User: The target is the bacterial co-chaperonin GroES, the lid of the GroEL folding chamber. What site does this minibinder occupy?

Target sequence: MAVKIRPLHDRILVKRISEEEKTKGGIIIPDTAKEKPQEGKVVAVGPGRTEDGKTIPVSVKPGDRILFGKYAGTEIKLDGEEHLILREDDVLGVIEG

Starting binder: SDEIARQWAAIMADDMQTDIEEGIRNGDSEAEIMRRIMADMRELSRQFREVMAAEAAEEAAQQ

Computed backbone of the complex, before any changes:
């Protein structure tokens, strides 16, 4: 039975996209790319940050593919799979397409 | 499971800092900030226990 977590604030639960899953483009990233941004699929999002009593929703949604910094976030393992907890500010962009 | 506990400890610490920073930014009193911290830690602890229970059940099923 899959464990569900509910992010708080503007946090975003992301499942990192493995190199094997990235083979749609046929590109393998060598060690020299260790400072390149990472890709992940959004699994869950928090309600957003609170400012002056108002909730500002996060700008991404479950299912989005996002680009984020390599050293961003906190790693967590769920159901044997590596995930990341990010802040909205860690997101560099949403991948279209 | 010790790795999972360390991961959740990091999440809880970061969330507490977020509660403090947002509270200060919004002009909340110390009491309001502490109440929010306690509520968030209670919720994260509950989620952590669910993760640990699922891990234990999975390990038992493999034995």

Advisor: The binder's two helices lie across a patch of strands and loops. There the target offers nonpolar Ile5, Leu8, Ile76 and Ile85, alongside His9 and the positively charged Arg6, Arg11 and Arg87. None of these binders has been made or assayed, so all structures and outcomes are computed.

User: What happens with tryptophan 8 to phenylalanine, valine 51 to phenylalanine and glutamine 62 to glutamate in the binder?

Advisor: This step ranks worse, so the start remains the parent sequence, the design on which replacements are made. Binder Trp8 rests against target Ile5 and Ile76, Val51 grazes target Val3, Ile5 and Leu78, and Gln62 has no lasting contact. The variant cannot be placed reliably. A smaller ring at 8 or crowding at 51 could be responsible.

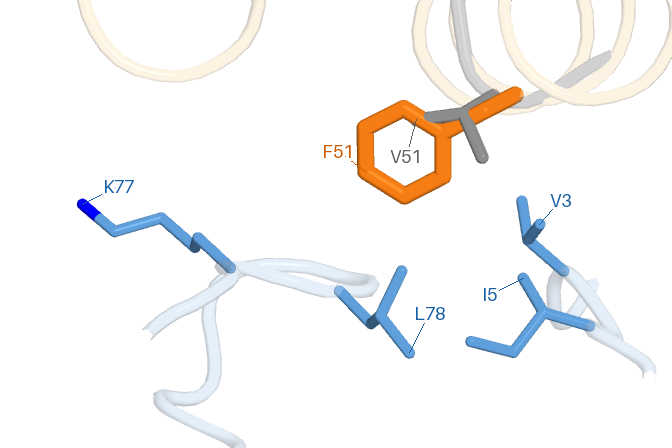
Valine 51 to phenylalanine, overlaid on the parent's pose near target Val3, Ile5 and Leu78, with the old side chain gray, the new one orange and target residues blue. Only one of the repeated predictions is pictured each time, with dashes for its possible hydrogen bonds; a bond that most other predictions lack is treated as absent in the text.

User: What about aspartate 14 to isoleucine, threonine 18 to aspartate and aspartate 19 to leucine?

Advisor: The ranking is about the same, and the parent sequence stays. In it, Asp14 forms a salt bridge with target Arg11, while Thr18 and Asp19 hydrogen-bond to target Arg87 and His9, respectively. The variant's placement is uncertain, so contacts do not explain this tolerance.

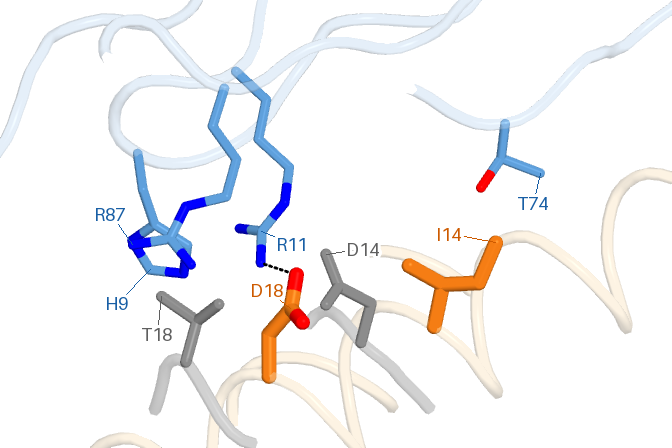
Threonine 18 to aspartate and aspartate 14 to isoleucine, near target His9, Arg11 and Arg87.

User: And glutamine 7 to asparagine?

Advisor: This replacement is expected to help, and it enters the parent sequence. Gln7, on helix 1, lies against target Glu75 and Ile76 and hydrogen-bonds to the Lys77 backbone. Asn7, one carbon shorter, instead meets target Thr74 and bonds to the Glu75 backbone, suggesting that a shorter amide fits this strand better. Elsewhere, binder Asp15 gains a salt bridge with target Arg87 but loses its hydrogen bond to His9.

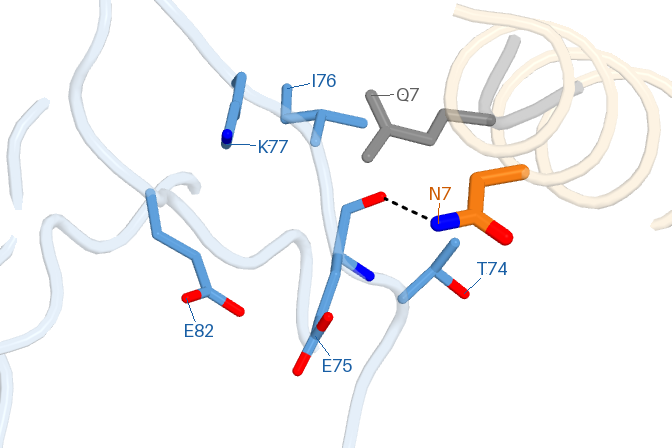
Glutamine 7 to asparagine, beside target Thr74, Glu75, Ile76 and Lys77.

User: How do asparagine 7 to glutamine, glutamate 22 to threonine and valine 51 to phenylalanine fare?

Advisor: The variant is predicted to bind worse and is dropped. It undoes the favorable Asn7 and alters binder contacts with target Thr50, from Glu22, and Leu78, from Val51. No dependable pose emerges, though the reversal plausibly contributes.

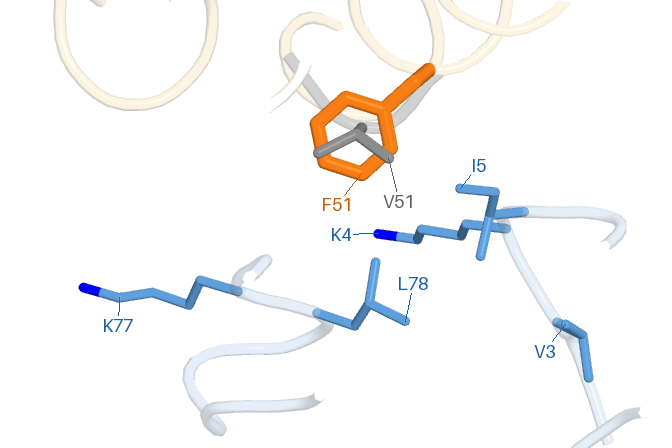
Valine 51 to phenylalanine, near target Val3, Ile5 and Leu78.

User: What of asparagine 7 to tyrosine, aspartate 14 to glutamate and glutamine 47 to threonine?

Advisor: They rank far worse and are not kept. In the parent sequence, Asn7 and Gln47 bond to the target backbone at Glu75 and Arg6, and Asp14 pairs with target Arg11 and Arg87. Such bonds depend on side-chain reach, which every replacement here changes, but without a reliable pose that explanation is tentative.

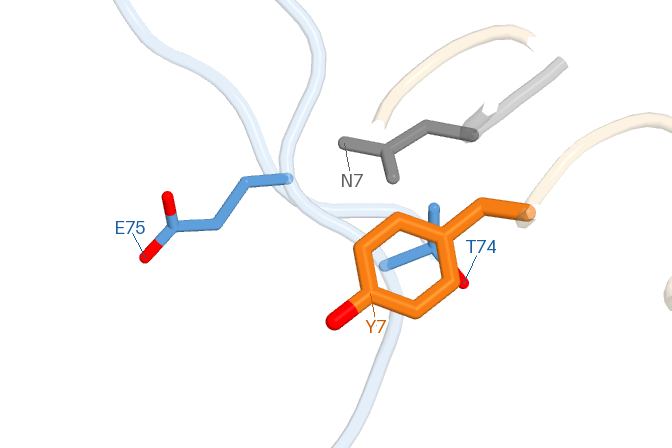
Asparagine 7 to tyrosine, beside target Thr74 and Glu75.

User: What comes of aspartate 15 to asparagine with glutamate 50 to alanine?

Advisor: The modelled interaction gets much stronger, and both join the parent sequence. Asp15 has salt bridges with target Arg11 and Arg87, whereas Asn15 only brushes Leu8, His9 and Arg11. Binder position 50 is marginal before and after. However, binder Asp14 and Thr18 gain hydrogen bonds to target Arg11. Perhaps a neutral residue at 15 costs less to shield from water and lets its neighbors engage, though neither replacement is isolated.

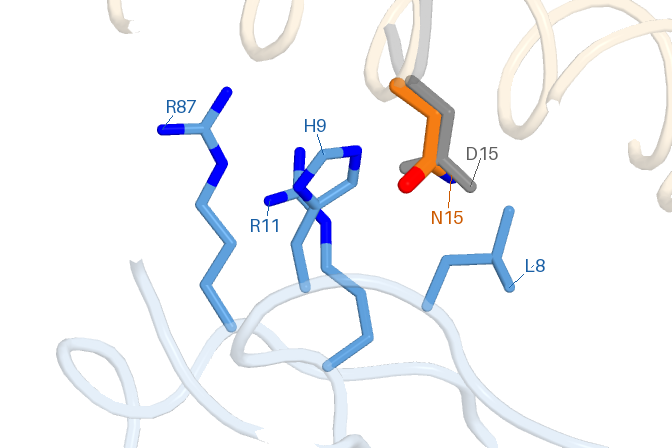
Aspartate 15 to asparagine, near target Leu8, His9, Arg11 and Arg87.

User: And isoleucine 11 to arginine, arginine 25 to lysine and aspartate 40 to methionine?

Advisor: This step is expected to hurt greatly and is discarded. Binder Ile11 sits against target Thr74 and Ile85, Asp40 touches target Leu8 and bonds to His9, and Arg25 has no stable partner. The new arrangement is unresolved. Putting charge into a largely nonpolar contact, or losing the His9 bond, may be costly.

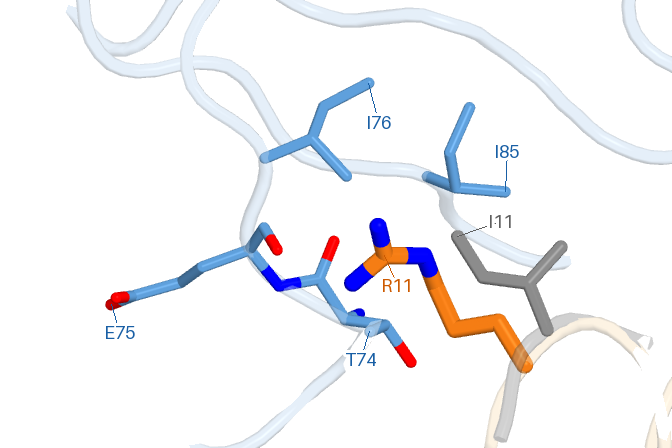
Isoleucine 11 to arginine, overlaid on the parent's pose near target Thr74, Ile76 and Ile85.

User: How about alanine 9 to glycine, isoleucine 24 to arginine and glutamate 58 to lysine?

Advisor: The design ranks better and becomes the parent sequence. None of the old residues holds the target steadily, nor do Gly9 and Arg24. Lys58, however, reaches target Asp79 and bonds to its backbone, while binder Glu55 gains bonds to the backbone of target Asp79 and Gly80. A positive charge may suit this acidic loop, although the three replacements share the result.

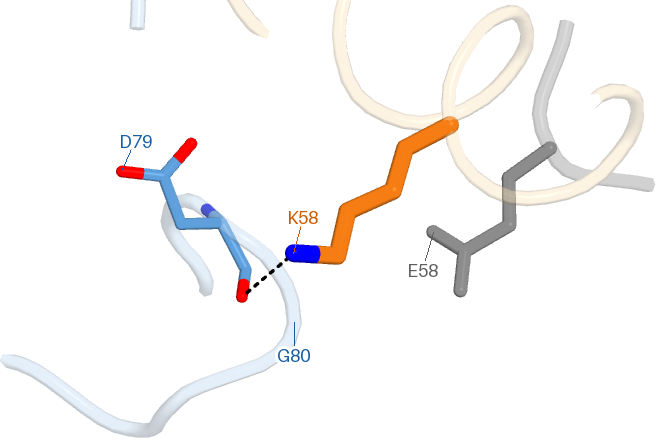
Glutamate 58 to lysine, beside target Asp79 and Gly80.

User: What do glutamate 22 to aspartate, valine 51 to serine and lysine 58 to isoleucine do?

Advisor: The modelled interaction gets much weaker, so the parent sequence stands. The pose shifts, and Asp22 lacks Glu22's bond to the target Thr50 backbone, instead pairing with Arg87 close to the like-charged Asp10. Ser51 gives up contact with target Ile5 and Leu78, and Ile58 lets go of target Asp79. Any of these could matter.

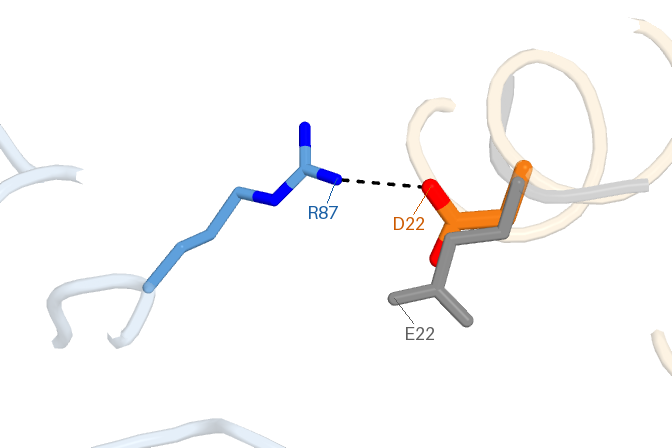
Glutamate 22 to aspartate near target Arg87, with the old binder overlaid on the new pose.

User: And isoleucine 4 to threonine, glutamate 30 to arginine and alanine 39 to arginine?

Advisor: This variant is predicted to bind better, and all three are carried forward. Contacts do not explain it: none of these positions engages the target steadily before or after. Binder Val51 even loses target Leu78, and binder Glu55 loses its loop bonds.

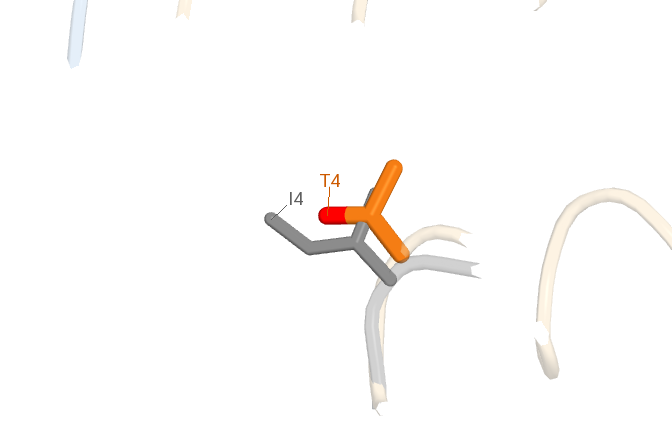
Isoleucine 4 to threonine, with no target residue near enough to draw.

User: What does leucine 44 to tryptophan do?

Advisor: It is expected to hurt, so Leu44 stays. The leucine, on helix 2, leans on target Leu8, and tryptophan keeps that contact while adding Ile5. The larger ring may fit awkwardly despite touching more surface.

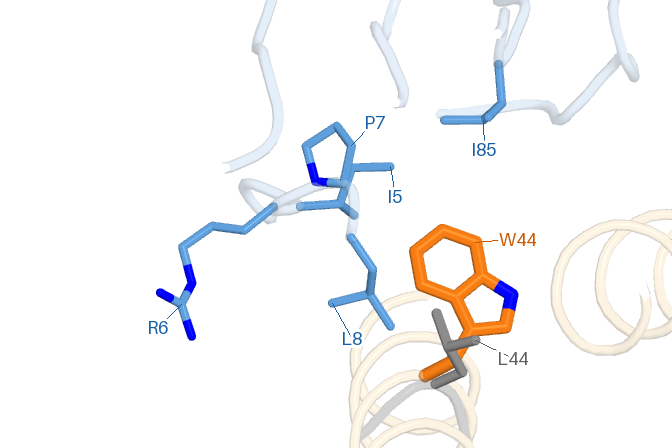
Leucine 44 to tryptophan, near target Ile5, Leu8 and Ile85.

User: And glutamine 47 to tryptophan?

Advisor: That ranks far worse, and Gln47 is retained. Tryptophan lies against target Ile5 and Arg6 but loses glutamine's hydrogen bond to the Arg6 backbone. Extra nonpolar contact apparently cannot substitute for a well-placed amide.

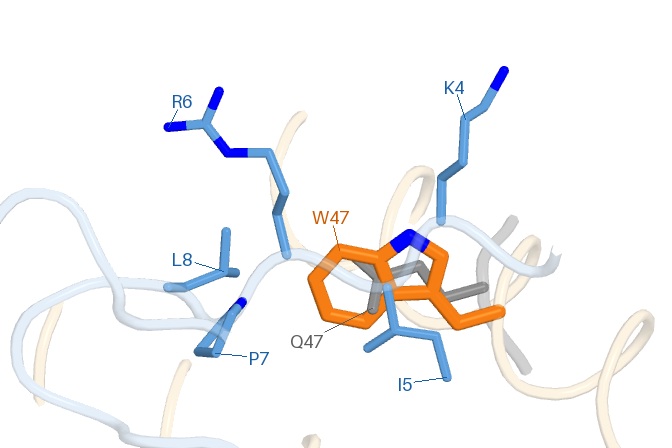
Glutamine 47 to tryptophan, beside target Ile5 and Arg6.

User: What about aspartate 19 to serine, glutamate 22 to tyrosine and aspartate 40 to tryptophan?

Advisor: The result is predicted to bind much worse and is set aside. Binder Asp19 and Asp40 both hydrogen-bond to target His9, and Glu22 to the target Thr50 backbone. Removing these carboxylates may dismantle that network, though the variant has no trustworthy pose to show it.

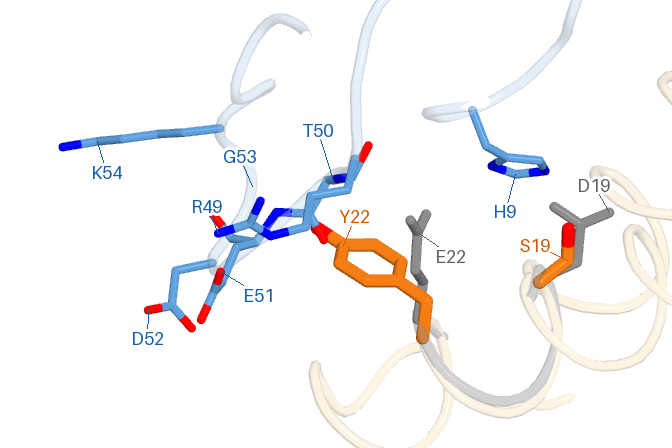
Glutamate 22 to tyrosine and aspartate 19 to serine, overlaid on the parent's pose near target His9, Arg49 and Thr50.

User: How does isoleucine 11 to tyrosine with glutamate 22 to arginine compare?

Advisor: It ranks far worse, leaving the parent sequence unchanged. Tyr11 keeps isoleucine's contacts with target Thr74 and Ile85. Arg22 trades the bond to target Thr50 for a salt bridge with Asp10, but approaches target Arg11 and Arg49. Repulsion is a plausible cause, as is the tyrosine's bulk.

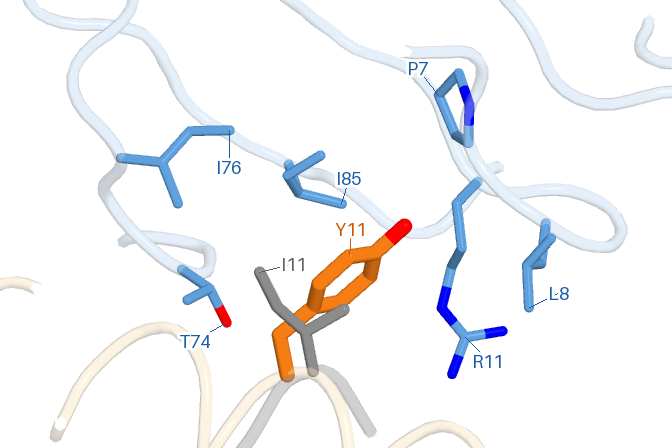
Isoleucine 11 to tyrosine, near target Thr74, Ile76 and Ile85.

User: And asparagine 15 to leucine, threonine 18 to tryptophan and glutamate 22 to glutamine?

Advisor: The modelled interaction gets weaker, and none is adopted. Leu15 adds target Leu8 to its His9 contact, and Trp18 spreads over target His9, Asp10, Arg11 and Arg49. Yet hydrogen bonds disappear from binder positions 18, 19, 22 and 26, which may outweigh the added surface.

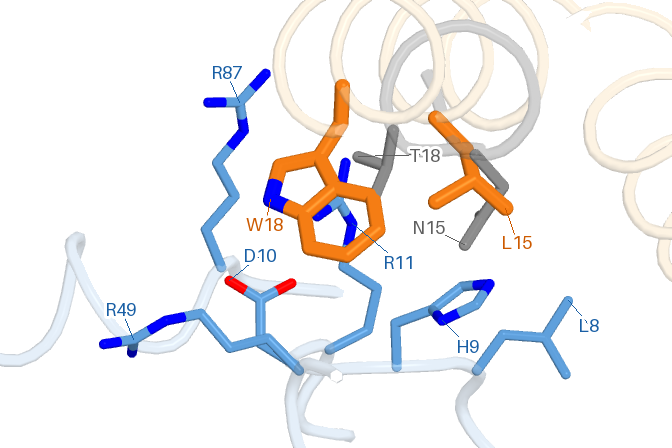
Threonine 18 to tryptophan and asparagine 15 to leucine, near target Leu8, His9, Arg11 and Arg49.

User: What about asparagine 15 to glutamate?

Advisor: This replacement is expected to hurt, so Asn15 remains. Asparagine simply rests against target His9, whereas glutamate hydrogen-bonds to it and forms a salt bridge with Arg11. Together with the earlier aspartate result, this suggests that a charge here costs more than its pairing returns.

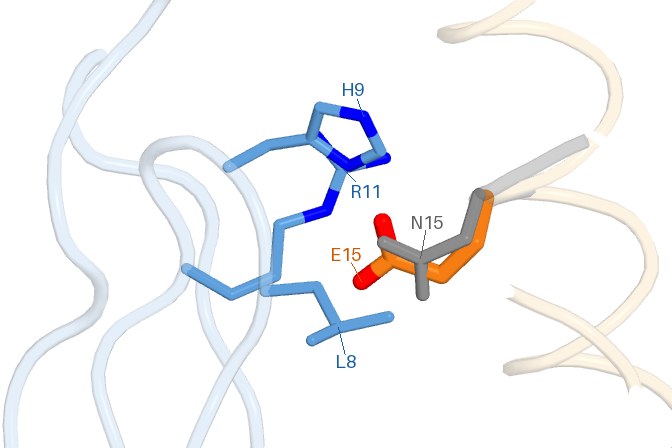
Asparagine 15 to glutamate, beside target Leu8, His9 and Arg11.

User: Which design ranks best overall, and what does this target want?

Advisor: The current parent sequence, which ranks far better than the start and has a confidently predicted interface: SDETARNWGAIMADNMQTDIEEGRRNGDSRAEIMRRIMRDMRELSRQFRAVMAAEAAKEAAQQ

It carries Thr4, Asn7, Gly9, Asn15, Arg24, Arg30, Arg39, Ala50 and Lys58. Of these, only Asn7 and Asn15 make steady contact in its model.

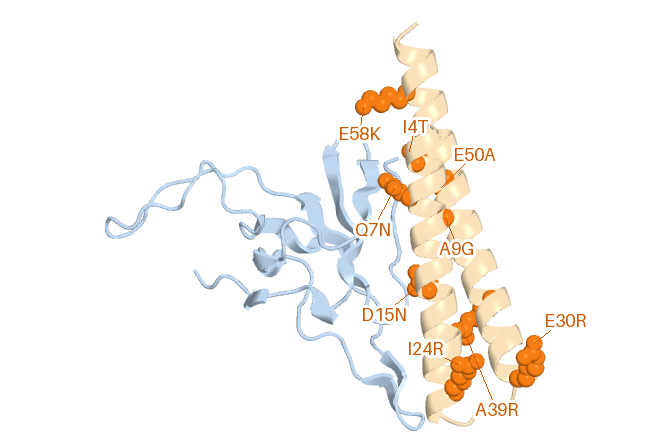
The whole complex, with the target pale blue, the binder pale orange and side chains that differ from the start as orange spheres.

The predictions favor amides that reach the target backbone: binder Asn7 to target Glu75, and binder Gln47 to target Arg6. Single replacements support both, as they do neutral Asn15 over glutamate and Leu44 over tryptophan.

With less direct evidence, they favor keeping nonpolar Trp8 against target Ile5 and Ile76, and Ile11 against target Thr74 and Ile85. Around these, binder Asp14 and Glu43 pair with the target's arginines, Thr18 bonds to target Arg11, Asp19 and Asp40 hold target His9, and Glu22 reaches target Thr50. They disfavor an acid at binder position 15, tryptophan at 44 or 47 and, more tentatively, arginine at 11 or 22 or trading hydrogen bonds for bulk.